# Mutating a minibinder against an SRPBCC domain protein

The target is an SRPBCC domain-containing protein from a Deltaproteobacteria bacterium. Its site combines the N-terminal strand with a neighbouring helical surface.

Target sequence: MREIHTEIEIAAGKDAVWSVLTDFAAYPDWNPFLHTVAAELHPGAAVAMTIVVGTRTFEGDARMLRVVPEREMRWAGPISRLKGIVFRGEHYFMLEELAPGRVRLLHGEHFGGLSLPLIGGWMGRTLAPAYVAMNVALKRRAETAIAAAR

Starting binder, 93 residues: PNEIEVKVKLTGFDDDDDDDDDDGLAAAVALVLNIVLKAHGYDVSFSEDPSASDVAKYFKDFVRDYNDHHHYKIDLSVTVEDGTKTIILRIRN

In silico complex, binder last:
Amino acid sequence: MREIHTEIEIAAGKDAVWSVLTDFAAYPDWNPFLHTVAAELHPGAAVAMTIVVGTRTFEGDARMLRVVPEREMRWAGPISRLKGIVFRGEHYFMLEELAPGRVRLLHGEHFGGLSLPLIGGWMGRTLAPAYVAMNVALKRRAETAIAAAR
Amino acid sequence: PNEIEVKVKLTGFDDDDDDDDDDGLAAAVALVLNIVLKAHGYDVSFSEDPSASDVAKYFKDFVRDYNDHHHYKIDLSVTVEDGTKTIILRIRN
Repeated sequence: MREIHTEIEIAAGKDAVWSVLTDFAAYPDWNPFLHTVAAELHPGAAVAMTIVVGTRTFEGDARMLRVVPEREMRWAGPISRLKGIVFRGEHYFMLEELAPGRVRLLHGEHFGGLSLPLIGGWMGRTLAPAYVAMNVALKRRAETAIAAAR
Repeated sequence: PNEIEVKVKLTGFDDDDDDDDDDGLAAAVALVLNIVLKAHGYDVSFSEDPSASDVAKYFKDFVRDYNDHHHYKIDLSVTVEDGTKTIILRIRN
């Protein structure tokens, strides 16, 4: 099983970061990786998403696995078990509070499927930077929201 | 005196990639640096396809020169062990 794991420190509280992370309707405004996400925030919910990686755009689906407010959001897809034999992912977002007004975002994915030997180099070169791009954009948006909130 | 720390950890990607030396890692480092530098308002970017034979030295030399010309202290660490590649980038004012 392969994993991409990223971390970034954000100068905002877990509530502010969680609010940006879970406001899916706003994703097209800021998120360079997950252009759209549609889901209810509970385990079992279907997740529909548009994903941008490099110059390519993909549509994907997943099932929400965990939602722990201000702490963890996790989903796994594709929903189709047959497609999952070829390629599957369990995507996670976790927040660790470092101090009041400072959190660490953990953002990553565990991968499986028979296609991994063919695409592994491409995945490292393209997906890891895409996750980092999302993390930086989320950091900026959350920190900007705090600065504006007097 | 904000410290920005970005960490990327890739696990299990070496098992199936016999061509895996500096090229794939260099591209990831370049893109991470470009993303972080752009986020700080710098109009400087690495090429993600340096043809240099020692790509790791190239990025270390660039970071050193950049730090000498700016008030930031960029600290880049790249490690590889047991099929895990770890990139840690820190920026301090």

All structures and binding changes here are computed predictions, not measurements. Each candidate mutates the parent, the best binder so far, and its mutations carry forward only if it becomes the new parent.

## The loop, first helix and pairing strand

Candidate 1 is F13H/A39L. Binder loop residue F13 nestles against target R2, I4, G120 and M123, while binder helix residue A39 touches target V136. Is predicted binding lower or higher?

Result: Far lower, with no reliable bound arrangement. Histidine may be too polar or leucine too bulky, but their effects cannot be separated.

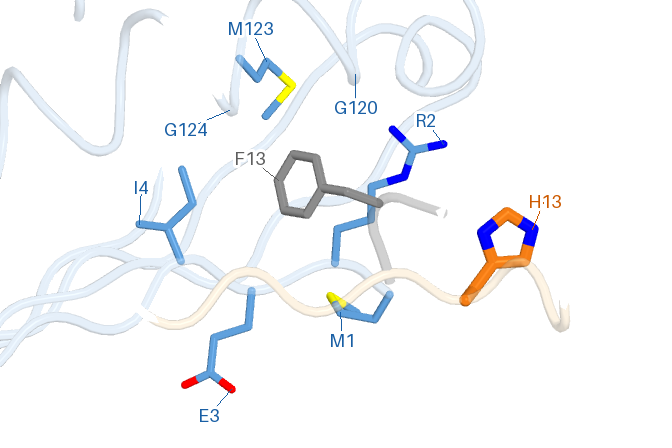
F13H overlaid on the parent's pose near target R2, I4, G120 and M123, with the old side chain gray, the new one orange and target residues blue. Each close-up shows one of several predicted models, with close polar atoms joined by dashes; the discussion ignores those that don't recur across predictions.

Candidate 2, I35V, shortens a helix side chain resting on target P129, V132 and A133. Would you expect a gain or a loss for binding?

Result: Seemingly neither; the prediction is a wash. Valine keeps target V132 and A133, suggesting that its lost contact with P129 is dispensable.

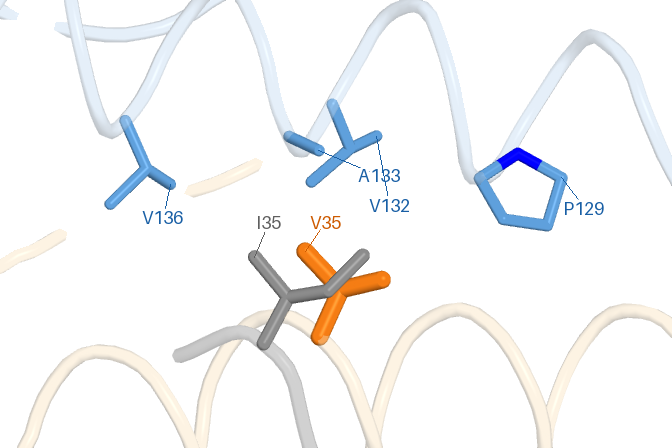
I35V beside target P129, V132 and A133.

Candidate 3 is D17E/A28E. Binder D17, in the loop, has no lasting target contact, and binder A28, in the helix, grazes target G124. Does predicted binding survive intact?

Result: Yes, about unchanged. Binder E17 finds no steady partner and E28 only brushes target R125, so both probably sit at the margins.

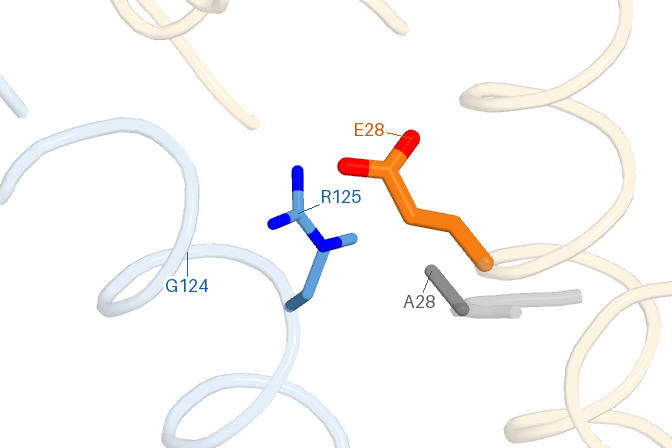
A28E near target G124 and R125.

Candidate 4 is K7F/K9Y. These strand lysines form backbone hydrogen bonds with target E7 and H5 respectively, and the first also leans on E7. How would affinity compare with the parent's?

Result: Predicted affinity is far lower, and the binder cannot be placed with confidence. Two rings may crowd the paired strands, or the lost positive charges may matter beside the target's glutamates.

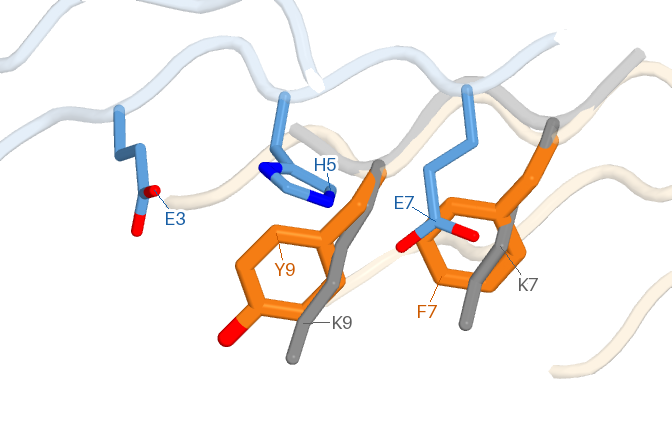
K7F/K9Y with target E3, H5 and E7.

Candidate 5 is K9R/I35V. Binder K9 pairs with the backbone of target H5, and binder I35 covers target P129, V132 and A133. Would these mutations compromise the hold?

Result: Unlikely; the modelled hold stays about the same. Arginine keeps the pairing, lies against target H5 and forms a salt bridge with target E3, while valine again loses target P129. Extra contacts need not bring a net gain.

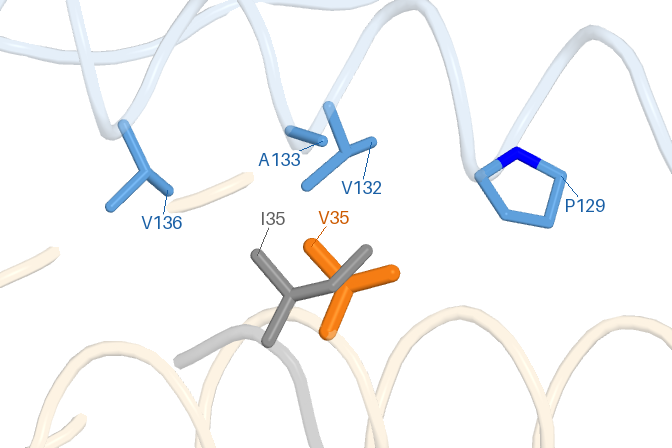
I35V facing target P129, V132 and A133.

Candidate 6, F13L, replaces the loop's ring against target R2, I4, G120 and M123. Is predicted binding lower or higher?

Result: Neither; essentially the same. Leucine loses target M123, keeps the other contacts and adds a backbone hydrogen bond with target G121. A sizeable hydrophobic side chain apparently suffices without being aromatic.

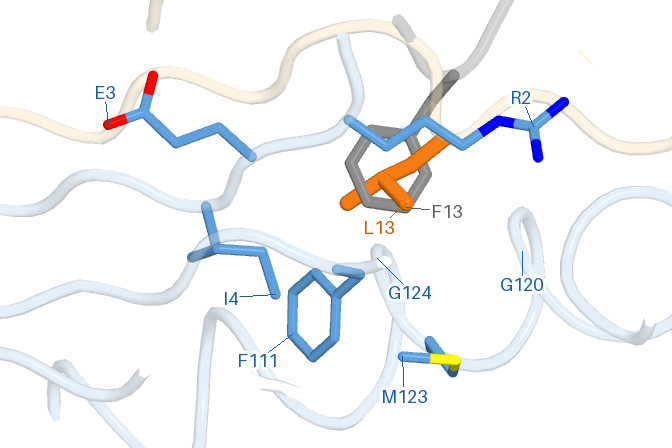
F13L among target R2, I4, G120 and M123.

Candidate 7 is D16E/I35V. Binder loop residue D16 forms a salt bridge with target R2, and binder I35 meets target P129, V132 and A133. Is this a gain or a loss?

Result: Neither, by the prediction. Glutamate preserves the bridge, valine gives up target P129, and binder A39 gains a backbone hydrogen bond to target R140. The loop seems to accommodate either acid.

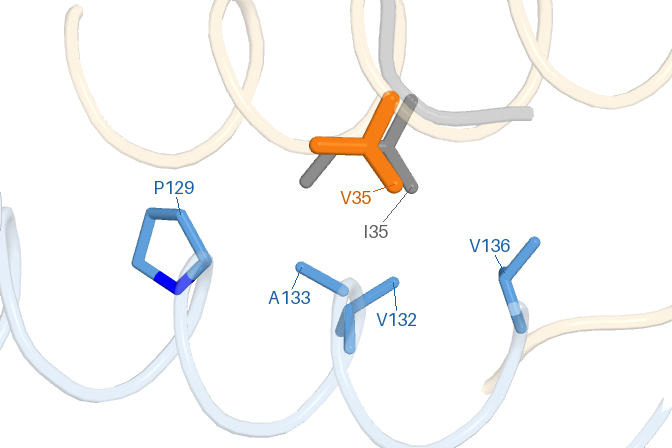
I35V with target P129, V132, A133 and V136.

Candidate 8, F13R, puts a charge where the loop's phenylalanine touches target R2, I4, G120 and M123. Does binding survive intact?

Result: No, it is predicted to weaken, and no dependable pose emerges. Arginine probably suits the nonpolar patch poorly and may be repelled by target R2.

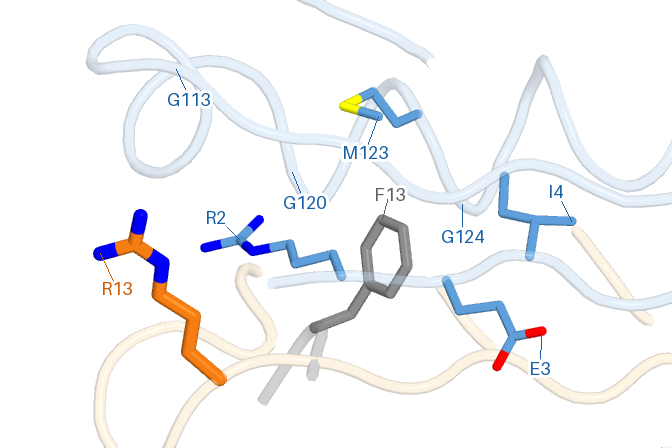
F13R overlaid on the parent's pose near target R2, I4 and M123.

## The strand's two faces and their neighbours

Candidate 9 is T11K/A28T. Binder strand residue T11 pairs with the backbone of target E3, and binder helix residue A28 skims target G124. How would affinity compare?

Result: Predicted affinity is higher, and this becomes the parent. Lysine keeps the pairing, and threonine settles against target P129. That packing or a positive charge near target E3 could help; neither mutation is tested alone.

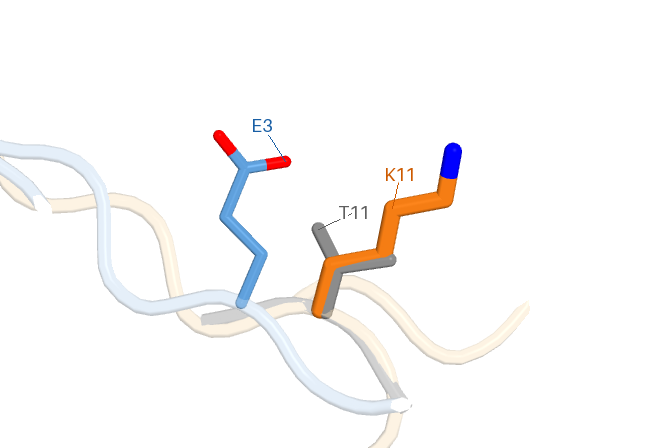
T11K opposite target E3.

Candidate 10, V6K, changes a strand residue tucked against target I8 and V132. Would it compromise the hold?

Result: Yes, severely in the prediction, leaving no trustworthy pose. The likely cost is burying a charge between hydrophobic side chains of the target's strand and helix.

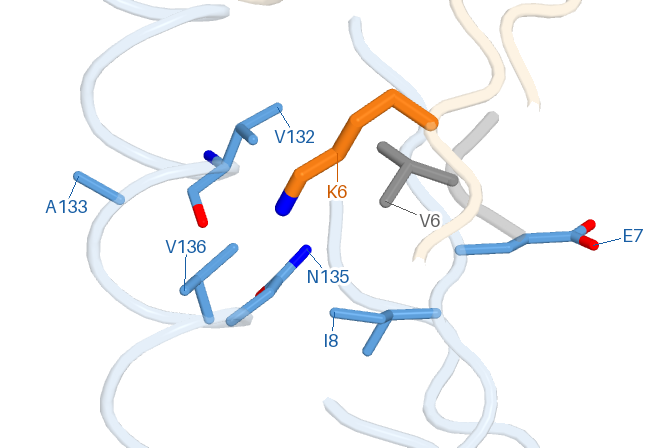
V6K overlaid on the parent's pose near target I8 and V132.

Candidate 11 is F13H/V36D. In this parent, binder F13 contacts target R2, I4, G120, M123 and G124, while binder helix residue V36 lightly touches target V132 and V136. Is predicted binding lower or higher?

Result: Far lower, with the binder's placement uncertain. Both mutations bring polar groups toward nonpolar surfaces, so either could be responsible.

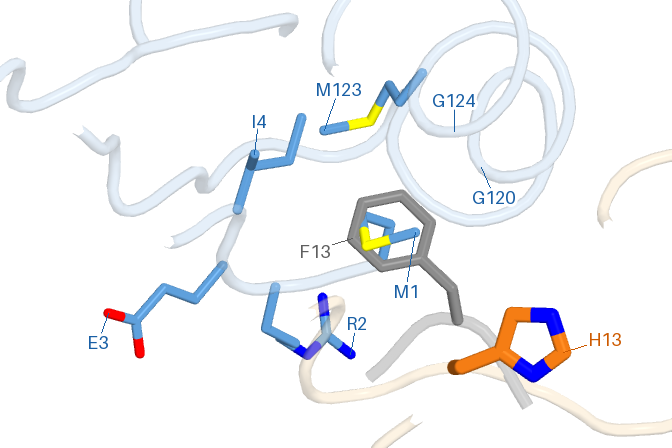
F13H with target R2, I4, G120, M123 and G124.

Candidate 12, K9I, alters the strand residue whose backbone pairs with target H5. Would you call it a gain or a loss?

Result: A predicted gain, and the new parent. Isoleucine keeps the pairing and packs against target H5. Binder E5 gains a backbone hydrogen bond with target E9, while binder A39 leaves target V136. Arginine also reaches that histidine in candidate 5 without a net benefit, so the advantage may lie in beta-branched isoleucine's preference for strands.

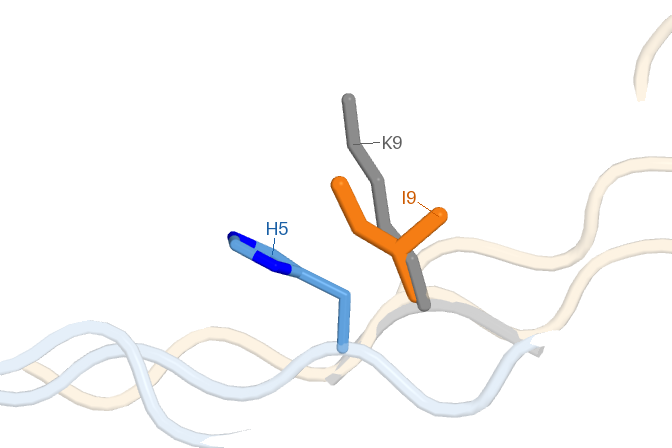
K9I opposite target H5.

Candidate 13 is E5R/F13G. Binder strand residue E5 pairs with target E9 despite their like charges, and binder F13 lies against target R2, I4, G120, M123 and G124. Does binding survive intact?

Result: No, predicted binding weakens greatly. Arginine keeps the pairing and rests on target E9, but glycine merely grazes target M1 and R2. Binder V6 loses target V132, and binder G12 its hydrogen bond to target R2. Removing the ring plausibly outweighs the additions, which include binder K11 touching target E3 and binder T28 bonding to target G124, though the glycine is not tested alone.

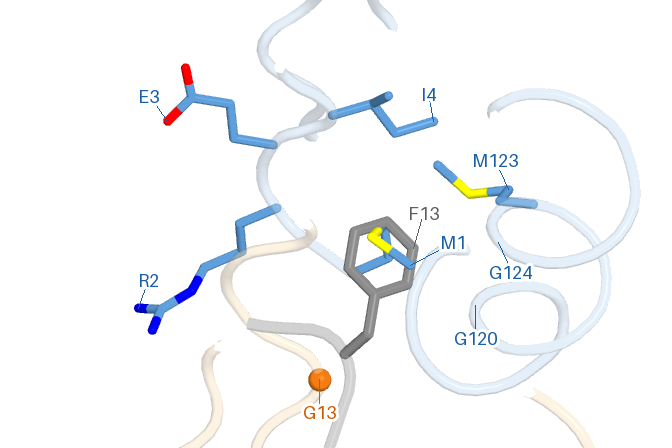
F13G near target M1, R2, I4 and M123.

## The binder helix and the polar rim

Candidate 14 is E5N/G24N. Binder E5 pairs with the like-charged target E9, and binder helix residue G24 just reaches target R125. How would affinity compare?

Result: Predicted affinity is higher, making this the parent. Binder N5 keeps the pairing and packs against target E9. Binder N24 contacts target G121 and hydrogen-bonds to target R125, and binder E3 gains a backbone hydrogen bond to target K139. Relieved repulsion and the added helix contacts may both contribute.

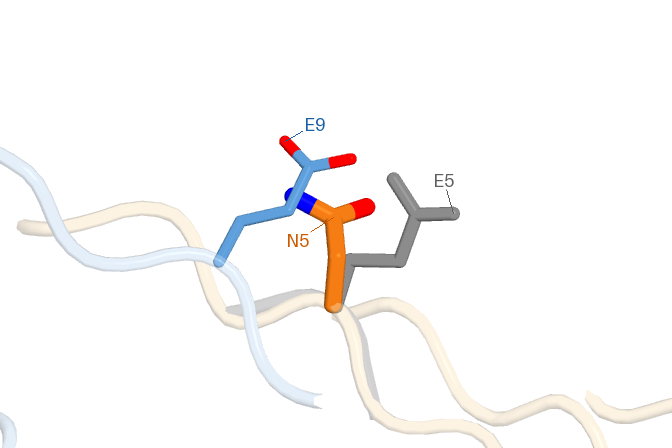
E5N opposite target E9.

Candidate 15, H40N, changes a helix residue with no persistent target contact. Would it compromise the hold?

Result: Unlikely; the computed hold is about the same. Asparagine finds no steady partner either, so the position probably lies outside the interface.

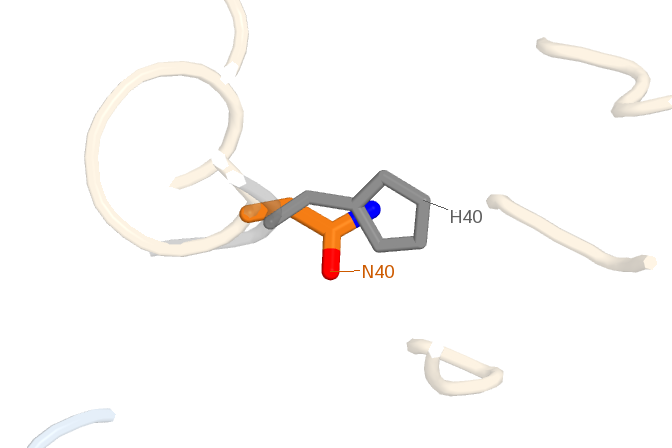
H40N, with no target residue close enough to draw.

Candidate 16 is A27L/K85N. Binder helix residue A27 brushes target R125, while binder K85, on the third strand, has no regular target contact. Is predicted binding lower or higher?

Result: Far lower. Yet leucine packs against target R125, binder K11 meets target E3, and binder A39 gains a backbone hydrogen bond to target R140, while the asparagine stays unengaged. These contacts do not explain the loss.

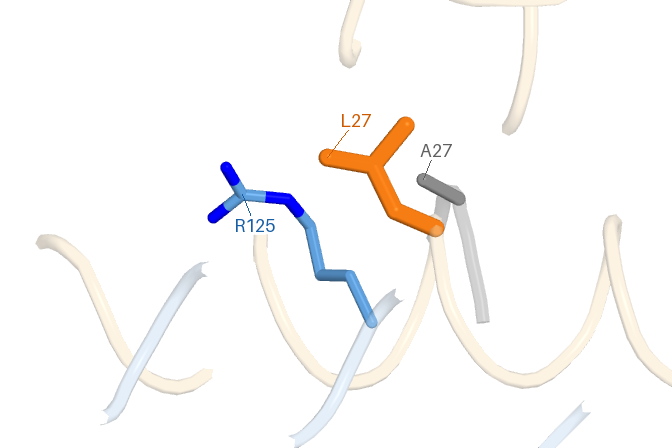
A27L beside target R125.

Candidate 17 is N24D/I35Y, both in the helix. Binder N24 touches target G121 and hydrogen-bonds to target R125, and binder I35 spans target P129, V132 and A133. Is this a gain or a loss?

Result: A predicted loss. Aspartate keeps target G121 and forms a salt bridge with target R125, but tyrosine retains only target A133. The ring may fit poorly where isoleucine and valine both serve, although a cost from aspartate cannot be excluded.

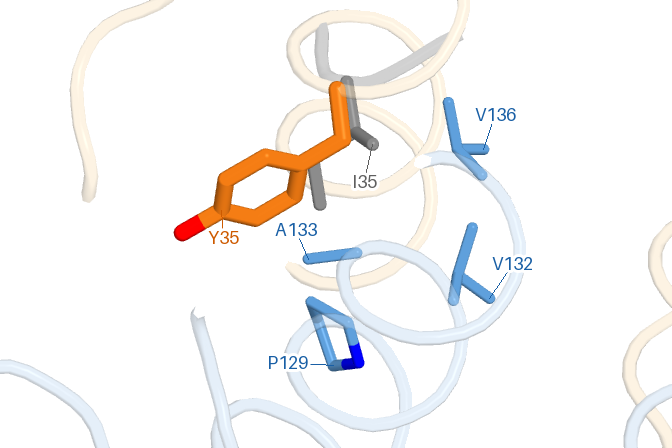
I35Y beside target P129, V132 and A133.

## The whole interface

The best design is candidate 14, carrying E5N/K9I/T11K/G24N/A28T. It is predicted to bind far better than the starting binder, with a confidently modelled interface.

Its sequence: PNEINVKVILKGFDDDDDDDDDDNLAATVALVLNIVLKAHGYDVSFSEDPSASDVAKYFKDFVRDYNDHHHYKIDLSVTVEDGTKTIILRIRN

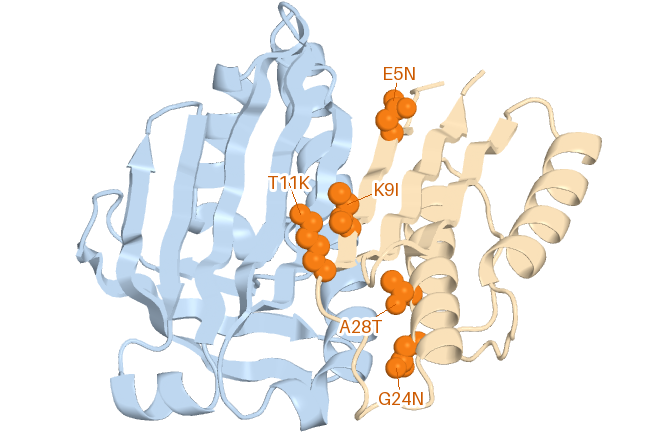
The final complex, with the target pale blue, the binder pale orange and side chains that differ from the start as orange spheres.

The predictions favor a binder strand whose positions 5, 7, 9 and 11 pair with the backbone of target E9, E7, H5 and E3. The preferred combination is neutral asparagine at 5, lysine at 7, isoleucine at 9 and lysine at 11, which in the best design forms a salt bridge with target E3. Between them, hydrophobic binder V6, V8 and L10 meet target I8, T6 and I4.

Beyond the strand, they favor phenylalanine or leucine at binder position 13, with a loop acid near target R2. On the helix, binder N24 offers a hydrogen bond to target R125, while aliphatic binder L31, V32 and I35 cover the patch around target P129 and V132.

They disfavor a positive charge at binder position 6 or 13. Histidine or glycine at 13, aromatics at both 7 and 9, tyrosine at 35, aspartate at 36 and leucine at 27 or 39 also warrant caution, though that evidence comes only from paired mutations.